Stepwise changes to a minibinder against a Campylobacter blaseri methyltransferase

The surface covered by the binder lay on the methylated-DNA--[protein]-cysteine S-methyltransferase of Campylobacter blaseri. It comprised the helix at the start of the target sequence, neighbouring loops and part of a helix near the end. All structures and binding effects described here were predicted by computation, and none was measured at the bench.

Target sequence: MLEAIEQINEYIFKKRQIFNLPLDLSVGTNFQQKVWRELQKIPYGKTISYKQLANNIGKISAYRAVANANGKNPFSIVIPCHRVIANDGGIGGYNGGVDKKVFLLNIENT

Starting binder, 63 residues: MPLSPETRRKVRELIRRFIEQFRRRRRESGDDEEAEKDLKIVKEILSDVMPQPPYFMIREENQ

This is the structural model for those sequences.
Amino acid sequence: MLEAIEQINEYIFKKRQIFNLPLDLSVGTNFQQKVWRELQKIPYGKTISYKQLANNIGKISAYRAVANANGKNPFSIVIPCHRVIANDGGIGGYNGGVDKKVFLLNIENT
Amino acid sequence: MPLSPETRRKVRELIRRFIEQFRRRRRESGDDEEAEKDLKIVKEILSDVMPQPPYFMIREENQ
């Protein structure tokens, strides 16, 4: 836990791009875990759409369910659900408000 | 299970230093209104993720 706070601090101040924290994903369903693991593959400073995320896990026809699982991410920031945007390229939604998503993307966008 | 008193003190101190470090750096940018808006977002982010025992503490236990 103290390590998580320190790594989040480093991320906010642009001193860290990659988190090194052990996460227990078993709190989610098998489908949710698959979505969250795929989110971890999105590089710092990059974004993908909900359709791309669904396609990456072989579930392109279920992108709404994928978006729902993305929003139920229990490890905000560390699992980068903020890096997934709307299919039209717009910001999309975010748990706790779009302002948080814009803030996180701005940290990663120089 | 609640955090030990010692761990809670360390967490509060880390958060306090984080907030002060953030305010100092935002003031140095010269955009005080934007800095206070960003600080509100940072505080919300911290309250959303900490302390959340099932998610972080379970993994720390495995080490």

Each step altered the best design so far, called the incumbent, and was compared with it. All changed positions belong to the binder.

Step 1. The binder was modified by I to L at position 58, in a loop, and its predicted affinity held steady. Neither version could be placed reliably on the target, so there were no contacts to interpret. The starting design remained the incumbent.

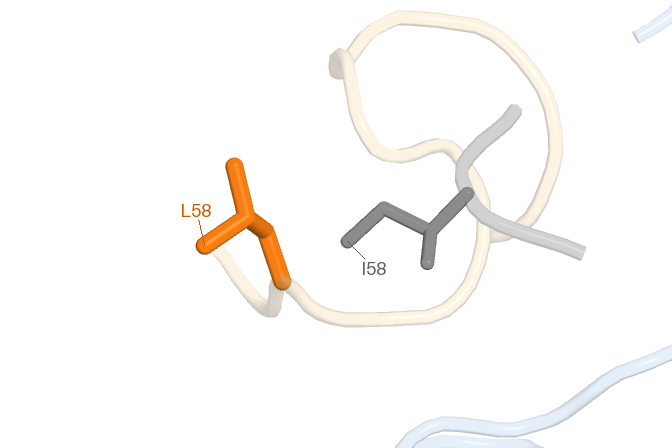
I to L at position 58, with the old binder laid onto the new pose, the old side chain gray and the new one orange; target residues, blue in close-ups, were too distant to draw. Only one of the repeated predictions is pictured each time, with dashes for its possible hydrogen bonds; the text counts only contacts that most of the models share.

Step 2. Against the target, L to F at position 46, in the second helix, made for a better predicted binder. Where the leucine design had no dependable placement, F46 rested against target I5, I8, N9 and I12. The larger aromatic side chain probably anchored the binder on this mostly hydrophobic helix face. The change was kept.

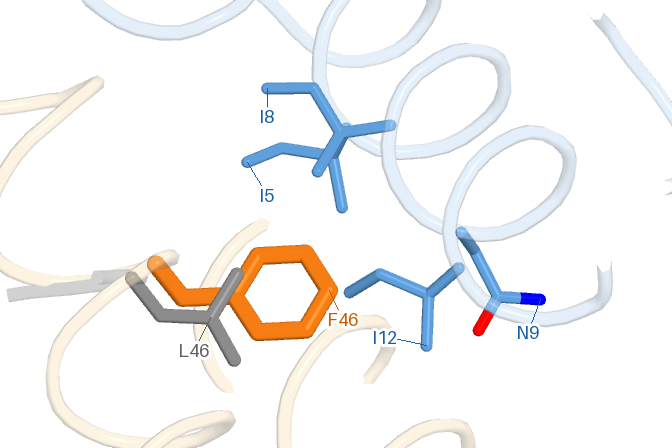
L to F at position 46, with target I5, I8, N9 and I12.

Step 3. The changes R to F at position 25 and M to R at position 57 left predicted affinity about the same. In the first helix, F25 kept the arginine's contact with target F13 and removed a positive charge near target K15. Loop position 57, previously without a stable partner, formed a salt bridge with target D24. Binder I45 lost its contact with target K100, perhaps offsetting these gains. Neither change was kept.

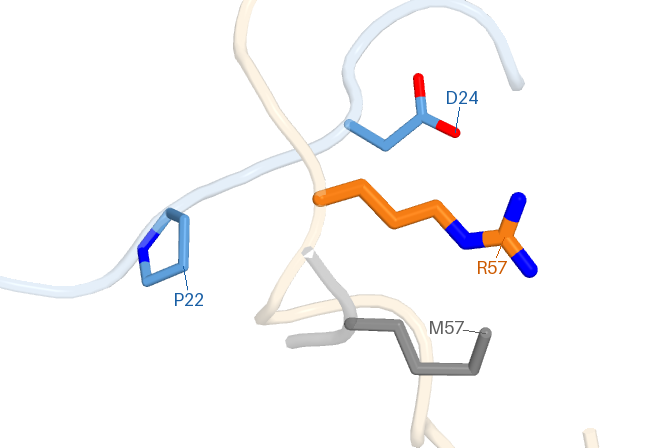
M to R at position 57, with target P22 and D24 and the old binder laid onto the new pose.

Step 4. The binder received P to M at position 53 and F to M at position 56, and its predicted affinity rose. In the second helix, P53 had made no lasting contact, whereas M53 reached target M1 and I5. In the loop, M56 retained the phenylalanine's contact with target F75 and added target L23. Binder Q52 also gained contact with target F75 and a hydrogen bond to the backbone of target P74. Flexible hydrophobic side chains plausibly suited both sites, although their contributions were not separated. Both were carried forward.

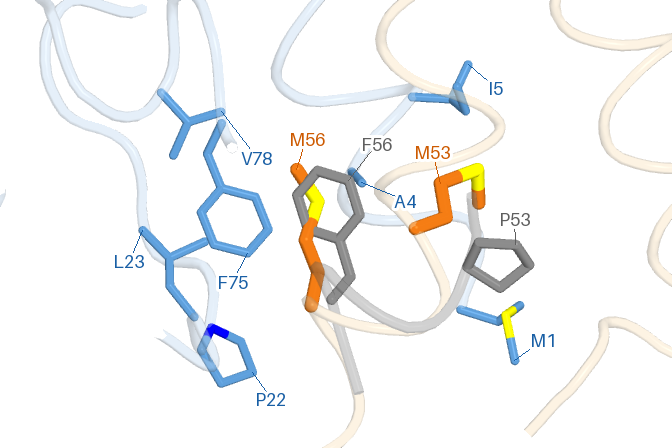
F to M at position 56 and P to M at position 53, with target residues including M1, I5, L23 and F75.

Step 5. Against the target, Q to E at position 52, in the second helix, made for a worse predicted binder. Glutamine had touched target P74 and F75 and hydrogen-bonded to the backbone of the former, while glutamate held no persistent contact in this model. A negative charge may have been costly beside these nonpolar residues. Q52 was retained.

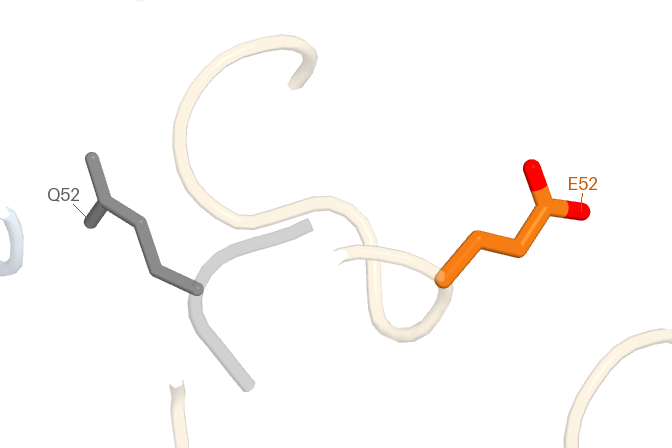
Q to E at position 52, with the old binder laid onto the new pose and no target residue near enough to draw.

Step 6. The changes D to I at position 38 and R to V at position 59 severely compromised predicted affinity. D38, in the second helix, had lain against target F103, and loop residue R59 against target P22. Afterwards the binder could no longer be positioned with confidence, so the contacts could not show which change was responsible. Both were discarded.

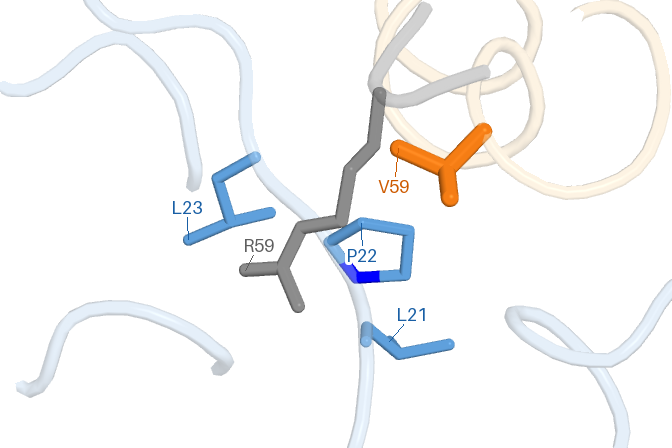
R to V at position 59, with target L21, P22 and L23.

Step 7. With K to R at position 37, in the second helix, modelled affinity held steady. Lysine had only grazed target D99, and arginine found no regular partner, suggesting a peripheral position. The incumbent stood.

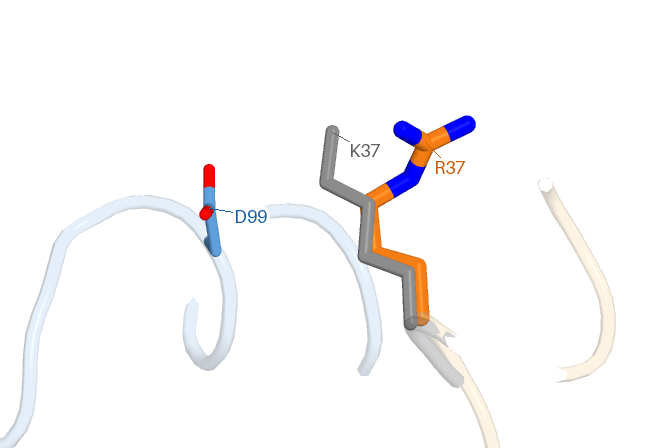
K to R at position 37, with target D99.

Step 8. Against the target, L to Y at position 14, in the first helix, made for a worse predicted binder. Tyrosine preserved the leucine's contacts with target L2 and I5 and added target E6. Although new contacts appeared elsewhere, binder V11 lost target I5, and binder F18 exchanged target I5 and E6 for F13. The bulkier ring probably disturbed its neighbours' fit. L14 was retained.

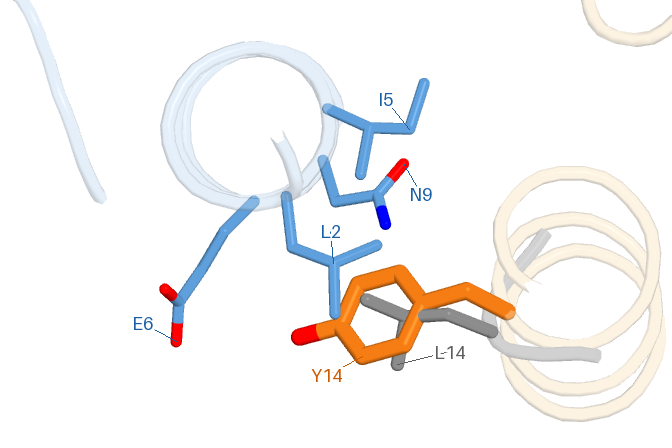
L to Y at position 14, with target L2, I5, E6 and N9.

Step 9. The changes I to L at position 19, P to E at position 51 and R to S at position 59 boosted predicted affinity. The contacts did not explain this. Helical positions 19 and 51 engaged the target neither before nor after, and S59 merely brushed target P22, against which arginine had rested. Several interactions elsewhere disappeared. Removing a proline may have steadied the second helix, but that change was not tested alone. All three were kept.

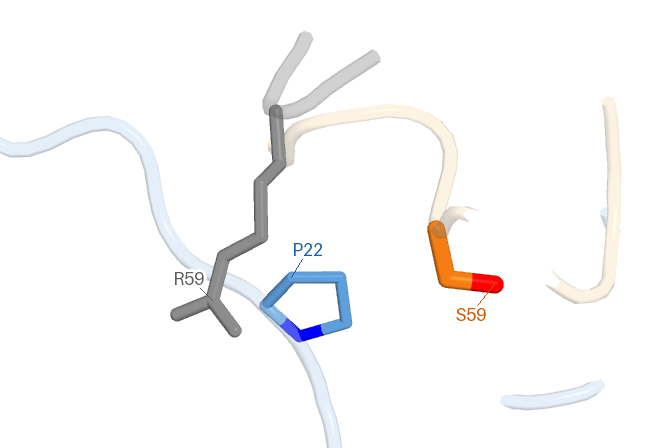
R to S at position 59, with target P22 and the old binder laid onto the new pose.

Step 10. The binder was modified by K to R at position 10, F to N at position 18, D to K at position 38 and Q to E at position 52, and its predicted affinity fell sharply. In the first helix, R10 gained target L2, but N18 gave up the phenylalanine's contacts with target I5 and E6, keeping only target N9, to which it hydrogen-bonded. K38 still met target F103, and E52 still met target P74, F75 and S76. Lost aromatic packing and the charge at position 52, unfavourable in step 5, were plausible causes. None of the four was kept.

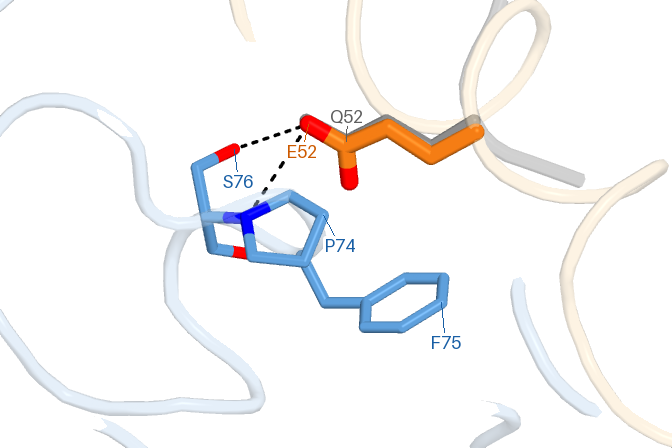
Q to E at position 52, with target P74, F75 and S76.

Step 11. Together, K to E at position 37 and E to Q at position 61 made for essentially unchanged predicted binding. Neither the helical nor the loop position had a stable target contact before or after, which probably explained their tolerance of altered charge. The incumbent stood.

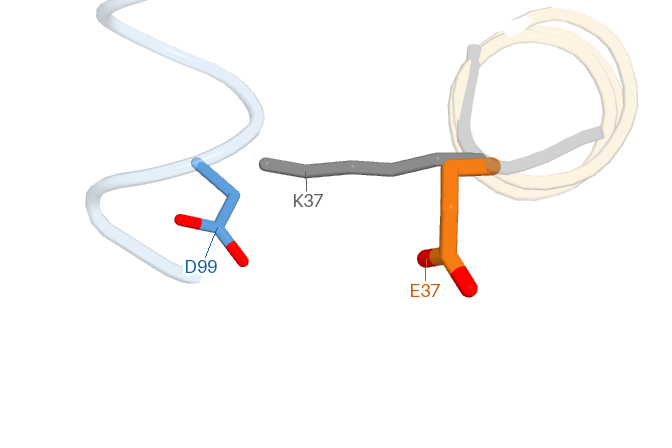
K to E at position 37, with target D99.

Step 12. The change V to T at position 49, in the second helix, boosted computed affinity. Threonine, similar to valine in shape, kept target I5 and I8 and added target A4. Binder Q21 regained target F13, and binder Y55 recovered a backbone hydrogen bond with target D24. No hydrogen bond to the target was seen for the new hydroxyl, so the benefit may have come from a subtle reseating of the binder. T49 was carried forward.

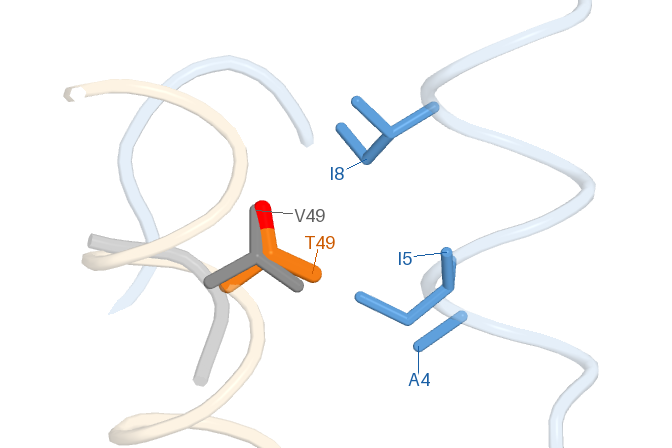
V to T at position 49, with target A4, I5 and I8.

Step 13. The binder received R to V at position 25, K to R at position 37, M to P at position 57 and I to G at position 58, and its predicted affinity rose. P57 settled against target P22 and D24, where methionine had only skimmed the former. V25 maintained contact with target F13, while R37 and G58 had no lasting partners. Proline and glycine may have helped the loop follow the target surface, though no single change could be credited. All four were kept.

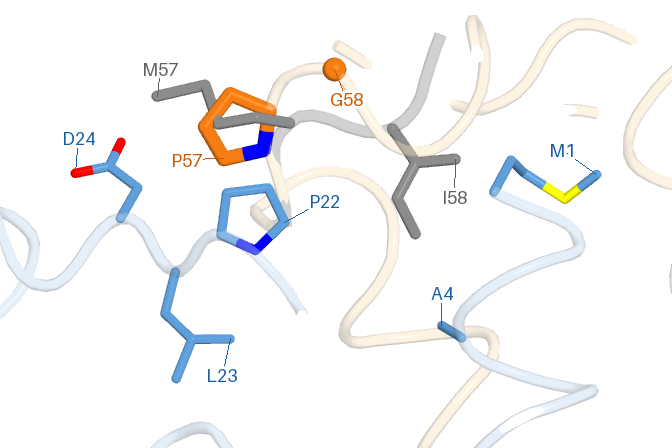
M to P at position 57 and I to G at position 58, with target M1, A4, P22, L23 and D24.

Step 14. On this incumbent, Q to E at position 52 made for a far worse predicted binder. Glutamate kept the glutamine's contact with target F75 and hydrogen bond to target S76, and even added target P74 and a bond to the S76 backbone. Binder P57, however, lost target P22. As in step 5, the cost of drawing a charge out of water into a largely nonpolar site offered a possible explanation. Q52 was retained.

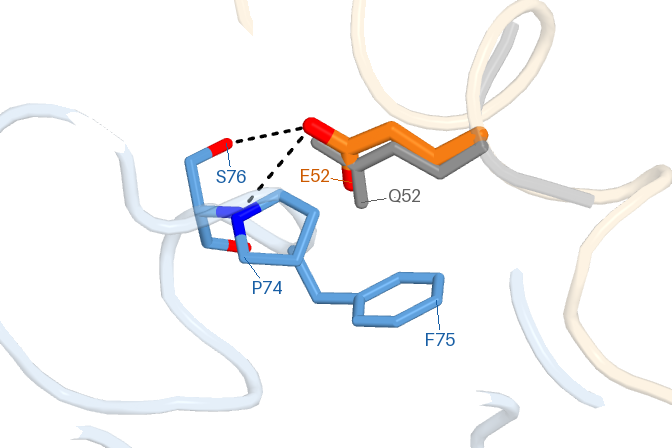
Q to E at position 52, with target P74, F75 and S76.

Step 15. The change M to L at position 56 greatly compromised predicted affinity. Methionine had spanned target A4, L23 and F75, whereas leucine made only glancing contact with target P22. Binder T7, L14 and T49 also lost contacts. The shorter, branched side chain apparently could not reach target F75 as methionine and phenylalanine had. M56 was retained.

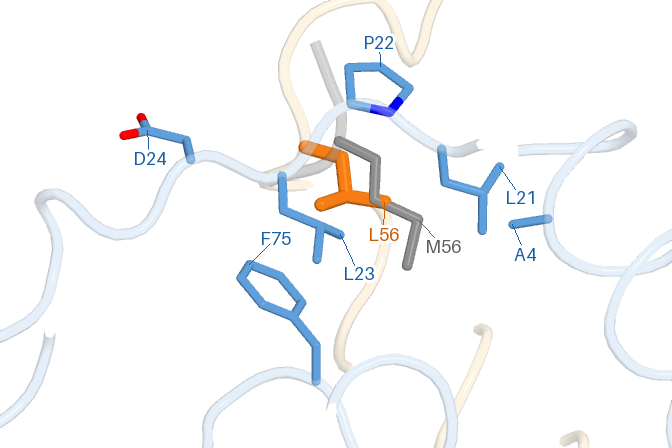
M to L at position 56, with target residues including A4, P22, L23 and F75.

Step 16. With T to K at position 7, K to F at position 10 and Q to Y at position 21, all in the first helix, predicted affinity fell steeply. Positions 7 and 10 lost target M1 and L2, respectively, while Y21 stayed on target F13. Binder L14 parted from target L2 and I5, and binder V25 from target F13, suggesting that the combination had displaced the helix. All three were discarded.

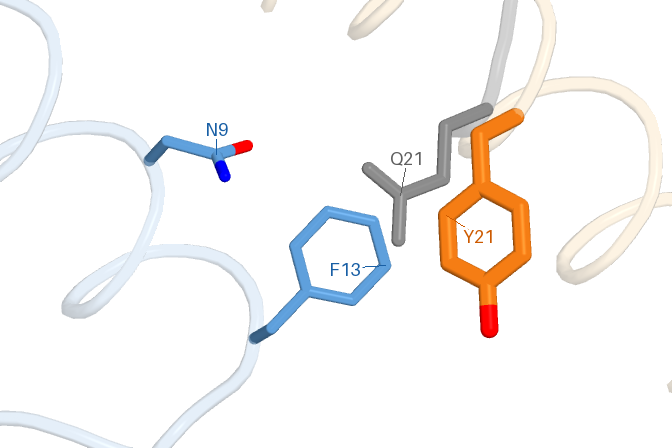
Q to Y at position 21, with target N9 and F13.

The best design overall was the incumbent from step 13, which accumulated the changes of steps 2, 4, 9, 12 and 13. It was predicted to bind far better than the starting design, with a confidently modelled interface.

Final binder: MPLSPETRRKVRELIRRFLEQFRRVRRESGDDEEAERDLKIVKEIFSDTMEQMPYMPGSEENQ

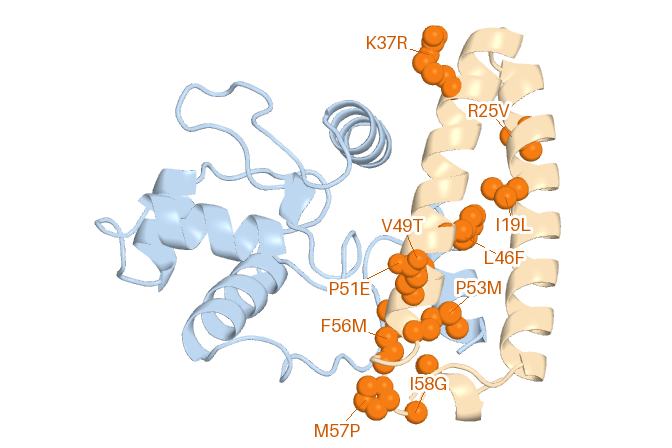
The final complex, with the target pale blue, the binder pale orange and side chains that differ from the start as orange spheres.

The predictions favoured hydrophobic coverage of the target's first helix. This came from an aromatic ring at binder position 46 against target I5, I8 and I12, supported by L14, F18, M53 and a compact threonine at position 49. Binder F22, I41, V42 and I45 covered target F103, and binder E44 and D48 formed salt bridges with target K100, although these positions were never varied. Along the target's loops, the models preferred neutral glutamine at position 52 and long, flexible methionine at position 56, accompanied by P57 and the backbone hydrogen bond of Y55. They argued against glutamate at position 52, leucine at position 56 and tyrosine at position 14. More tentatively, because these came in combinations, they discouraged replacing F18 with a small polar residue or disturbing binder T7, K10, Q21 and D38.